# Antibody replacements at the YtxJ interface

The target is the bacillithiol system redox-active protein YtxJ from Paenimyroides baculatum: MNWKVLENSNQIEEIKEASHNKLQLIFKHSTRCIISKMALKNFENDFLLHDVIDAYYLDLIDYRSISNEIADDFRITHQSPQILLIKDGKVVYNESHESIDANVLKEFV

The starting binder is an antibody Fv: VH: EVQLVESGGGLVQPGGSLRLSCAASGFTFSSAIMHWVRQAPGKGLEWVGLIFPYNGVAIYDPKFQDRATISADNSKNTAYLQMNSLRAEDTAVYYCARSERLALAYWGQGTLVTVSS VL: DIQMTQSPSSLSASVGDRVTITCRASRDVGEYVNWYQQKPGKAPKVLIYYLNKLQEGVPSRFSGSGSGTDYTLTISSLQPEDFATYYCLQNGDDAYTFGQGTKVEIK

Predicted structure:
Amino acid sequence: MNWKVLENSNQIEEIKEASHNKLQLIFKHSTRCIISKMALKNFENDFLLHDVIDAYYLDLIDYRSISNEIADDFRITHQSPQILLIKDGKVVYNESHESIDANVLKEFV
Amino acid sequence: EVQLVESGGGLVQPGGSLRLSCAASGFTFSSAIMHWVRQAPGKGLEWVGLIFPYNGVAIYDPKFQDRATISADNSKNTAYLQMNSLRAEDTAVYYCARSERLALAYWGQGTLVTVSS
Amino acid sequence: DIQMTQSPSSLSASVGDRVTITCRASRDVGEYVNWYQQKPGKAPKVLIYYLNKLQEGVPSRFSGSGSGTDYTLTISSLQPEDFATYYCLQNGDDAYTFGQGTKVEIK
């Protein structure tokens, strides 16, 4: 799976802008947490929507401040692991922890 | 309603093995995360490991890595704990648990394993 | 592995007292701390998940917090039904690790 890396806060506005033309996904991942590792592995195995969704990976150990900025900007409580799906500059779907399931994203396409 | 029922406890000789079952109902077993936790009499809680039944991957506390096996059977909605080379200090109540929001939110009643000659 | 050092090992308090139980992690585990209550002969019950989120059905007198490597469970006004043993748990690493437990006795 080809992730776009979210490592700079300027990218939040780029994601909002791009979301007017193509769905944007942010996967918030804690690289040291076994539950987050398993959620990521299962998401990568199940995610098939590359042509219609741009997928971003956010490392919560290195870039917690970017995660907090996303939570403030979109008014979505920070969780770990967490996915956010963004359309027209707004979060239209989010899910966390054991409930993360890439197959649900098909409902938004 | 979520239910977890452990079974397979009892008296075991030193050097023997245990095989415990956790029968689960009331949720989608294959998408859950299942844990084993033990508690020796009068002692604290001790995490043994977890399994992700979706893909069969298990992770263990290092102290159990070489003698414990956690497995799952999705057709039976059941998780298993196998431990070998048992000693007296393995005497404990063994719980299965299901995590939710990363916490151990659902617990079975526990099953006692006594290791004694 | 991350160690969770829980203190005190036991305490006695009166109904209405504020009770504080502390866990110190061998390194920062962020919000990956939860707290459990266990009564004699029963399985543990989760009180607090994700550092400071109250589990549904748990009274609001229970709260969790953390700063650096120190994590705290607080009971703001102890009730008779709070007589139990309390455990912290970290799950911010490859293994889950419990603290040693704190037995709370009512005077």

The site combines target helix residues, including I34, I35, K37, M38, N42, D46 and R64, with target loops carrying S30, R32, C33, H78 to S80, H97 and E98. Antibody residues are marked VH or VL and numbered sequentially along each chain.

All structures and binding outcomes here come from computation, and none is measured. Each round modifies the best design so far, called the reference, and is compared with it.

## Round 1: VH I33V

Which way does VH I33V shift affinity for the target?

Upward, by prediction, and the variant becomes the reference. In CDR-H1, isoleucine lies against target I35 and E98, while the shorter valine keeps only E98. Elsewhere, VH Y54 shifts its packing from target N42 to D46, and VL D93 gains a backbone hydrogen bond with target I34. Removing a methyl group may let the surrounding loops settle more comfortably.

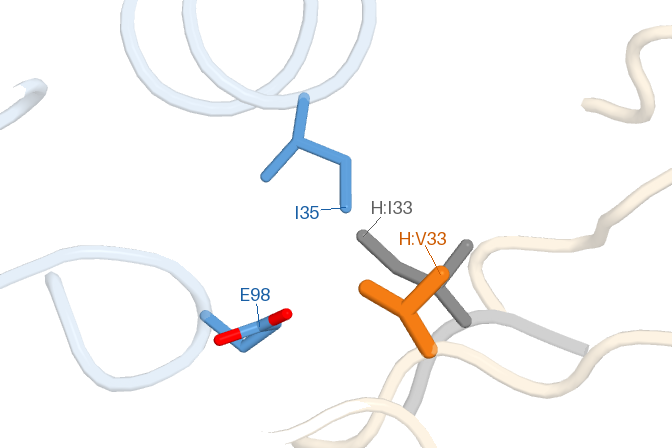
VH I33V beside target I35 and E98, with the old side chain gray, the new one orange and target residues blue. These views use one predicted model apiece and draw its polar contacts as dashes; only those that persist from model to model count as bonds in the text.

## Round 2: VH S99R

Would the VH S99R variant outcompete the reference?

No, it is predicted to lose badly. The CDR-H3 serine hydrogen-bonds to target E98, whereas the arginine variant cannot be placed reliably. Arginine can pair with glutamate in principle, but there may be too little room here.

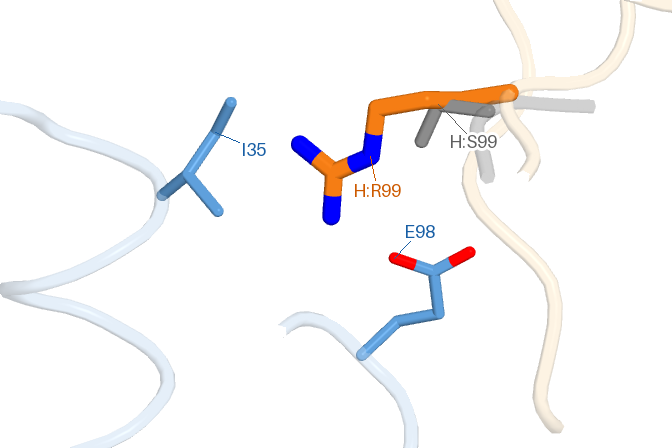
VH S99R with target I35 and E98.

## Round 3: VH L50I

Is the VH L50I variant a stronger or weaker binder than the reference?

Much stronger, as modelled, and the replacement is carried forward. Leucine in CDR-H2 only grazes target I34, while isoleucine rests against it. VH F52 also gains contact with target I34, VH Y54 with target N42 and VH S99 with target E98, although the VL D93 backbone bond goes. Branching nearer the backbone seems to fit this hydrophobic patch better.

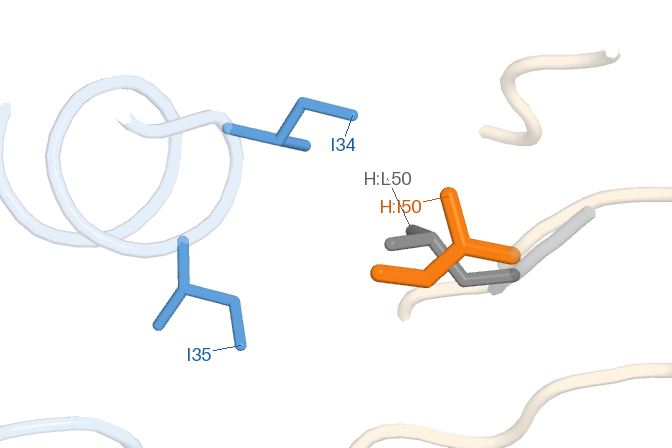
VH L50I with target I34 and I35.

## Round 4: VL Y96F

Does VL Y96F make a poorer binder than the reference?

Yes, predicted binding is poorer. The CDR-L3 tyrosine contacts target I34, and phenylalanine reaches both I34 and I35. VL Y32 gains packing with target S30, while VH S99 loses its packing with target E98. The tyrosine hydroxyl appears useful, but the contacts do not show why.

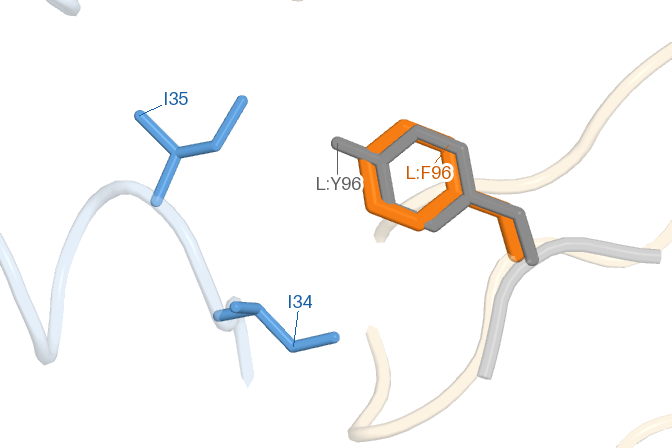
VL Y96F with target I34 and I35.

## Round 5: VL Y50N

In which direction does VL Y50N move affinity?

Neither: expected affinity is about the same, and the reference stays. The CDR-L2 tyrosine hydrogen-bonds to target H78 and leans on S80, whereas asparagine only brushes target Q79. New contacts elsewhere, including VH W47 with target I34 and VH I50 with target I35, may offset the loss.

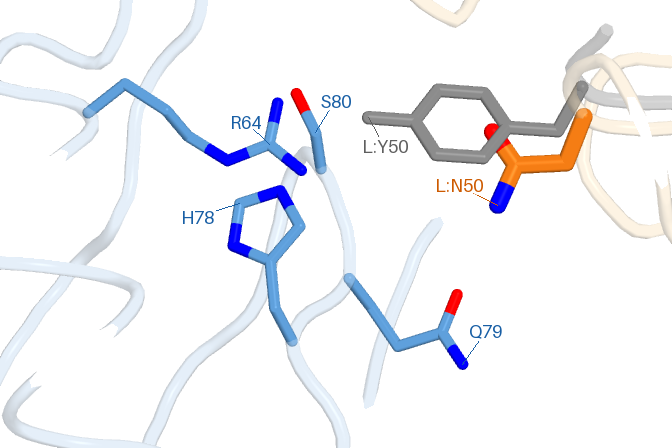
VL Y50N with target R64, H78, Q79 and S80.

## Round 6: VH S99R

With VH I50 now in place, would VH S99R outcompete the reference?

No, it is again expected to lose by a wide margin. Serine now both hydrogen-bonds to target E98 and nestles against it, and arginine again yields no dependable structure. The repeat supports the idea that this position needs a small side chain.

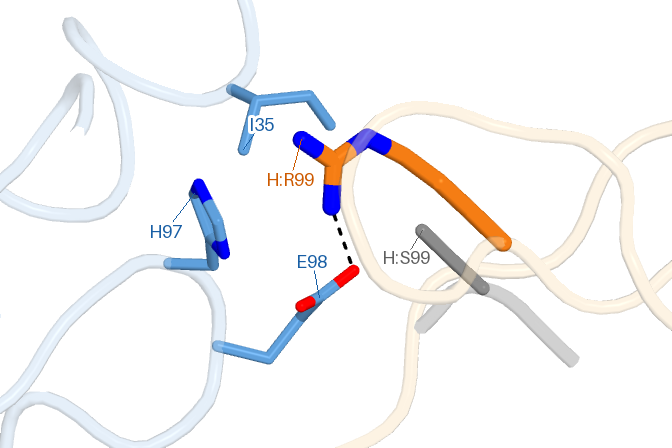
VH S99R with target I35, H97 and E98.

## Round 7: VH L102M/VL Y32L/VL G92S

Does VH L102M/VL Y32L/VL G92S bind more strongly or more weakly than the reference?

More weakly, by prediction. Methionine in CDR-H3 preserves leucine's contacts with target C33, I35, H97 and E98, and VL position 92 in CDR-L3 remains at the fringe of target R32. In CDR-L1, VL Y32L removes hydrogen bonds to target S30 and S80 and most contact with C33. That is the likeliest cause, although the round does not isolate it.

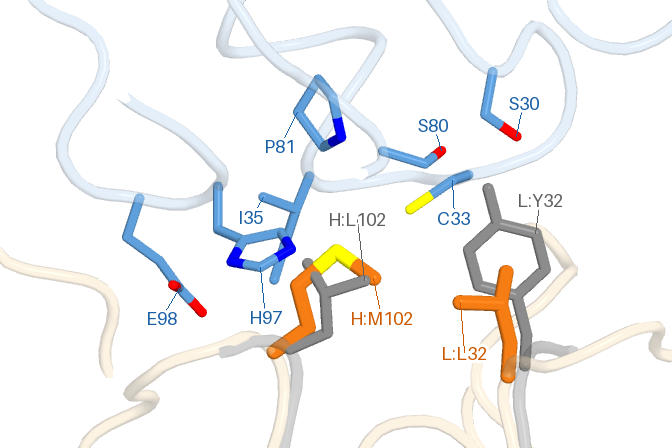
VH L102M and VL Y32L with target S30, C33, I35, S80, H97 and E98.

## Round 8: VH L102F

Is the VH L102F variant a poorer binder than the reference?

Yes, it is computed to be far poorer. Leucine fits against target C33, I35 and H97 while its backbone hydrogen-bonds to target E98. Phenylalanine retains only the I35 contact. The rigid ring probably displaces the loop, and new VL contacts with target R32, S80 and H97 do not make up for it.

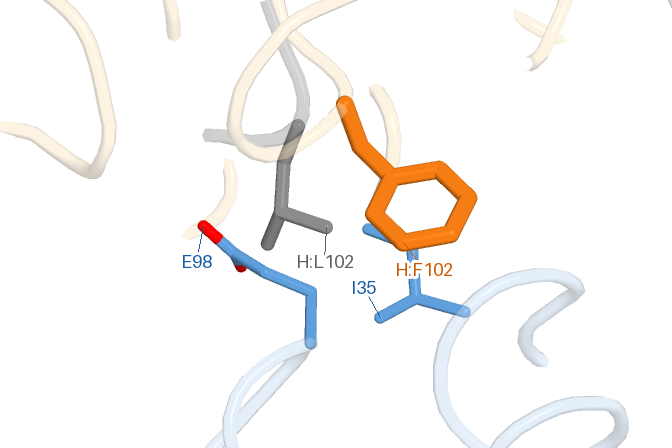
VH L102F with target I35 and E98, the old binder overlaid on the new pose.

## Round 9: VL Y96L

Which way does affinity go with VL Y96L?

Downward, according to the prediction. Tyrosine sits against target I34, which leucine scarcely reaches. Together with VL Y96F, this suggests that hydrophobicity alone is insufficient and that the whole tyrosine side chain suits the position.

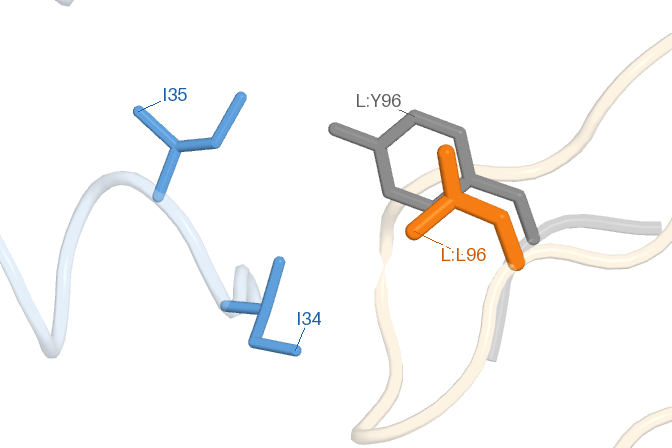
VL Y96L with target I34 and I35.

## Round 10: VH V33I

Would VH V33I beat the reference in competition for the target?

No, restoring isoleucine is predicted to weaken binding. Both side chains contact target I35 and E98 in this background. With isoleucine, however, target E98 loses its backbone hydrogen bond from VH L102 and its packing with VH S99. The extra methyl group may disturb CDR-H3, in keeping with the earlier preference for valine.

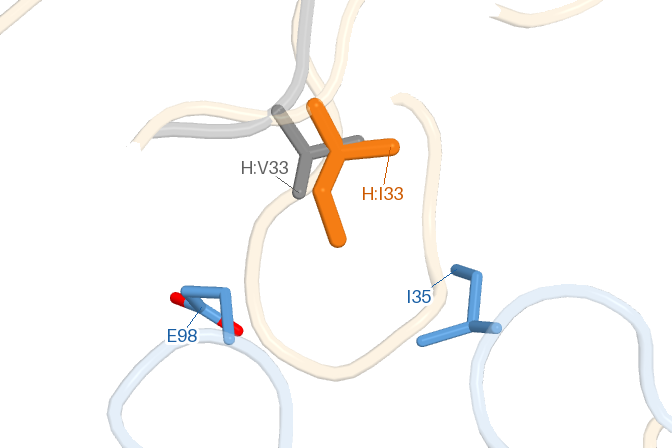
VH V33I with target I35 and E98.

## Round 11: VH N55L/VH L102G/VL D28P

Is VH N55L/VH L102G/VL D28P stronger or weaker than the reference?

Weaker, as modelled. In CDR-H2, VH N55L trades a hydrogen bond to target N42 for nonpolar contact with M38 and N42. VH G102 keeps the backbone bond to target E98 but has no side chain to meet C33, I35 and H97. In CDR-L1, VL D28P loses a backbone hydrogen bond to target R32. Any of these losses could contribute.

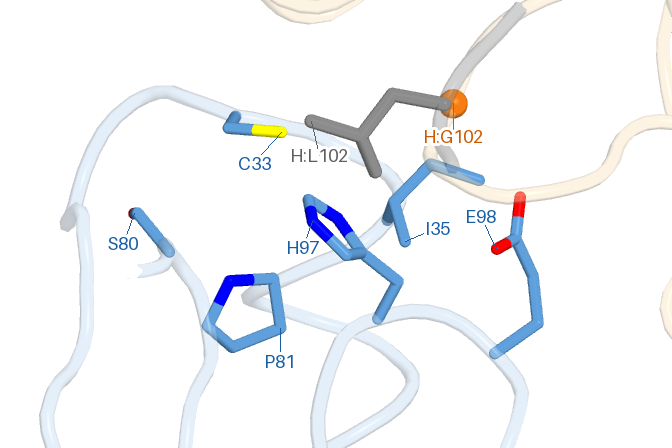
VH L102G with target C33, I35, H97 and E98.

## Round 12: VH Y54S

Does VH Y54S bind more poorly than the reference?

Yes, its expected affinity is lower. The CDR-H2 tyrosine lies along target N42 and hydrogen-bonds to target D46, while serine makes only glancing contact with N42. Serine also has a hydroxyl, but apparently lacks the length to deliver it.

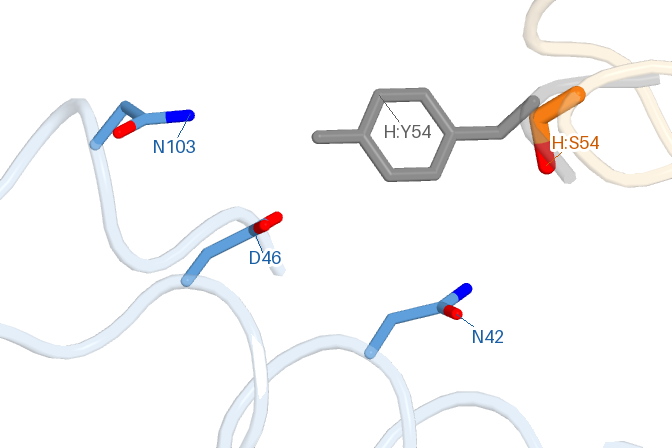
VH Y54S with target N42, D46 and N103.

## Round 13: VH L102V

Does VH L102V shift affinity up or down?

Down, by prediction. Valine retains contact with target I35 and H97 and the backbone bond to E98, but loses target C33. Its shorter, branched side chain may fill this space less well than leucine does.

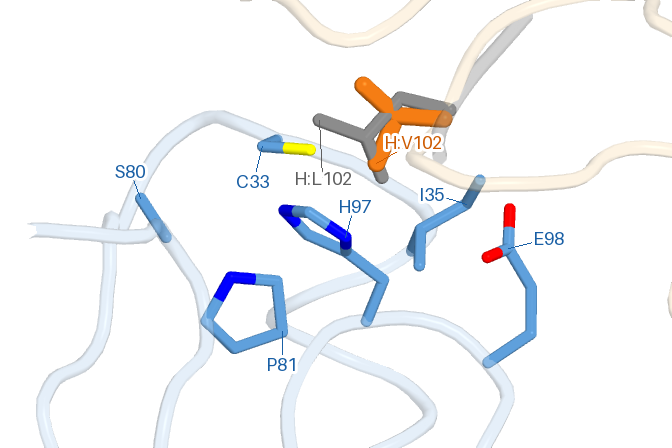
VH L102V with target C33, I35, H97 and E98.

## Round 14: VH R101F/VH L102S/VL Y50N

Would VH R101F/VH L102S/VL Y50N outcompete the reference?

Yes, it is predicted to, and it becomes the reference. In CDR-H3, VH F101 keeps arginine's contact with target H97 and adds Q79. VH S102 exchanges leucine's hydrophobic contacts for a hydrogen bond to target H97, and both positions keep their backbone bonds to target E98.

VL N50 now hydrogen-bonds to target Q79, and VL E31 takes over from the lost tyrosine as partner to target H78. VH W47 and I50 gain contact with target I34 and I35, respectively. VL Y50N alone is about neutral, so the gain probably depends on one or both VH replacements, perhaps in concert with it.

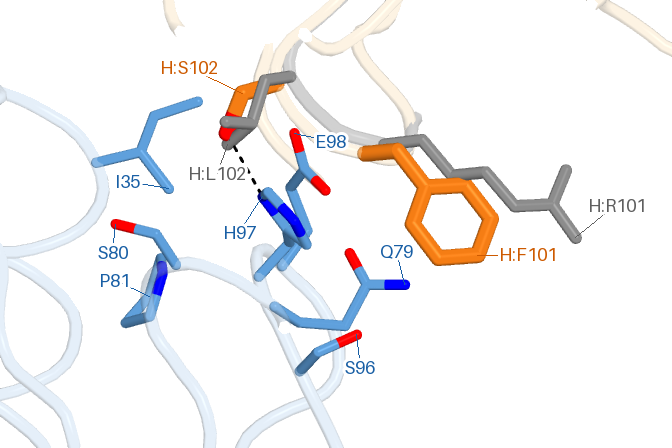
VH R101F and VH L102S with target I35, Q79, H97 and E98.

## Round 15: VH S31K/VH S102G/VL Y32L

Is VH S31K/VH S102G/VL Y32L a stronger or weaker binder than the reference?

Far weaker, as computed, so the reference stays. VH position 31 in CDR-H1 only skims the target with either side chain. VH G102 loses the hydrogen bond to target H97, and VL L32 keeps target C33 but loses the bonds to S30 and S80. These losses seem to outweigh a new salt bridge between VL D93 and target R32, though no single replacement can be blamed.

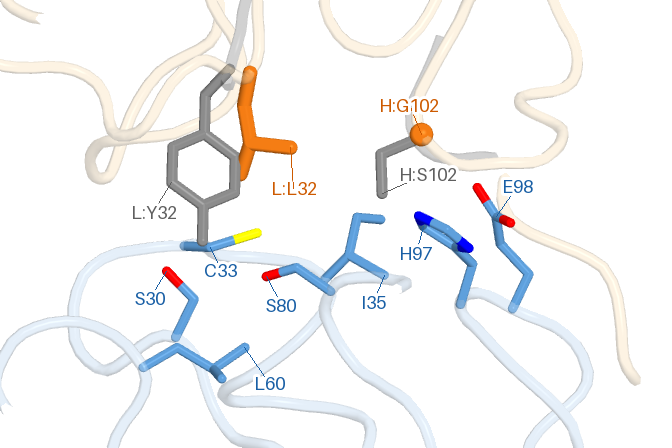
VL Y32L and VH S102G with target S30, C33, S80, H97 and E98.

## The resulting design

The overall best comes from round 14 and is predicted to bind far better than the start. It carries VH I33V/L50I/R101F/L102S and VL Y50N: VH: EVQLVESGGGLVQPGGSLRLSCAASGFTFSSAVMHWVRQAPGKGLEWVGIIFPYNGVAIYDPKFQDRATISADNSKNTAYLQMNSLRAEDTAVYYCARSEFSALAYWGQGTLVTVSS VL: DIQMTQSPSSLSASVGDRVTITCRASRDVGEYVNWYQQKPGKAPKVLIYNLNKLQEGVPSRFSGSGSGTDYTLTISSLQPEDFATYYCLQNGDDAYTFGQGTKVEIK

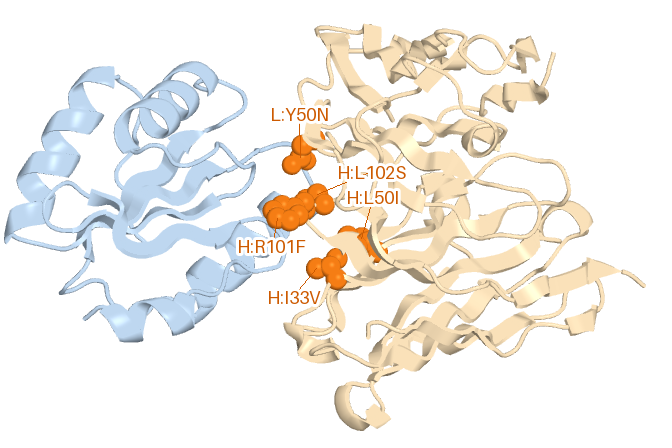
The whole final complex, with the target pale blue, the binder pale orange and side chains that differ from the start as orange spheres.

## What does this target want from a binder?

The predictions favor closely fitted hydrophobic side chains around target I34, I35 and M38. Isoleucine at VH 50 gives the clearest gain, and tyrosine at VL 96 does better than phenylalanine or leucine. VH W47, F52, V57 and I59 complete this patch, though they are never varied.

Around target H97 and E98, they favor valine at VH 33, serine at VH 99 and backbone hydrogen bonds from VH 101 and 102. Leucine at VH 102 does better than valine or phenylalanine, while serine is favored there in combination with VH F101 and VL N50.

At the polar edges, they favor tyrosine at VH 54 to reach target D46. They probably also favor tyrosine at VL 32 for target S30 and S80, although that evidence comes from combined replacements. The best design also retains salt bridges from VL E31 to target R64 and from VL D94 to target K37.

The predictions argue against added bulk near target E98, especially VH R99 or F102, and against shortening the tyrosines at VH 54, VL 96 and probably VL 32.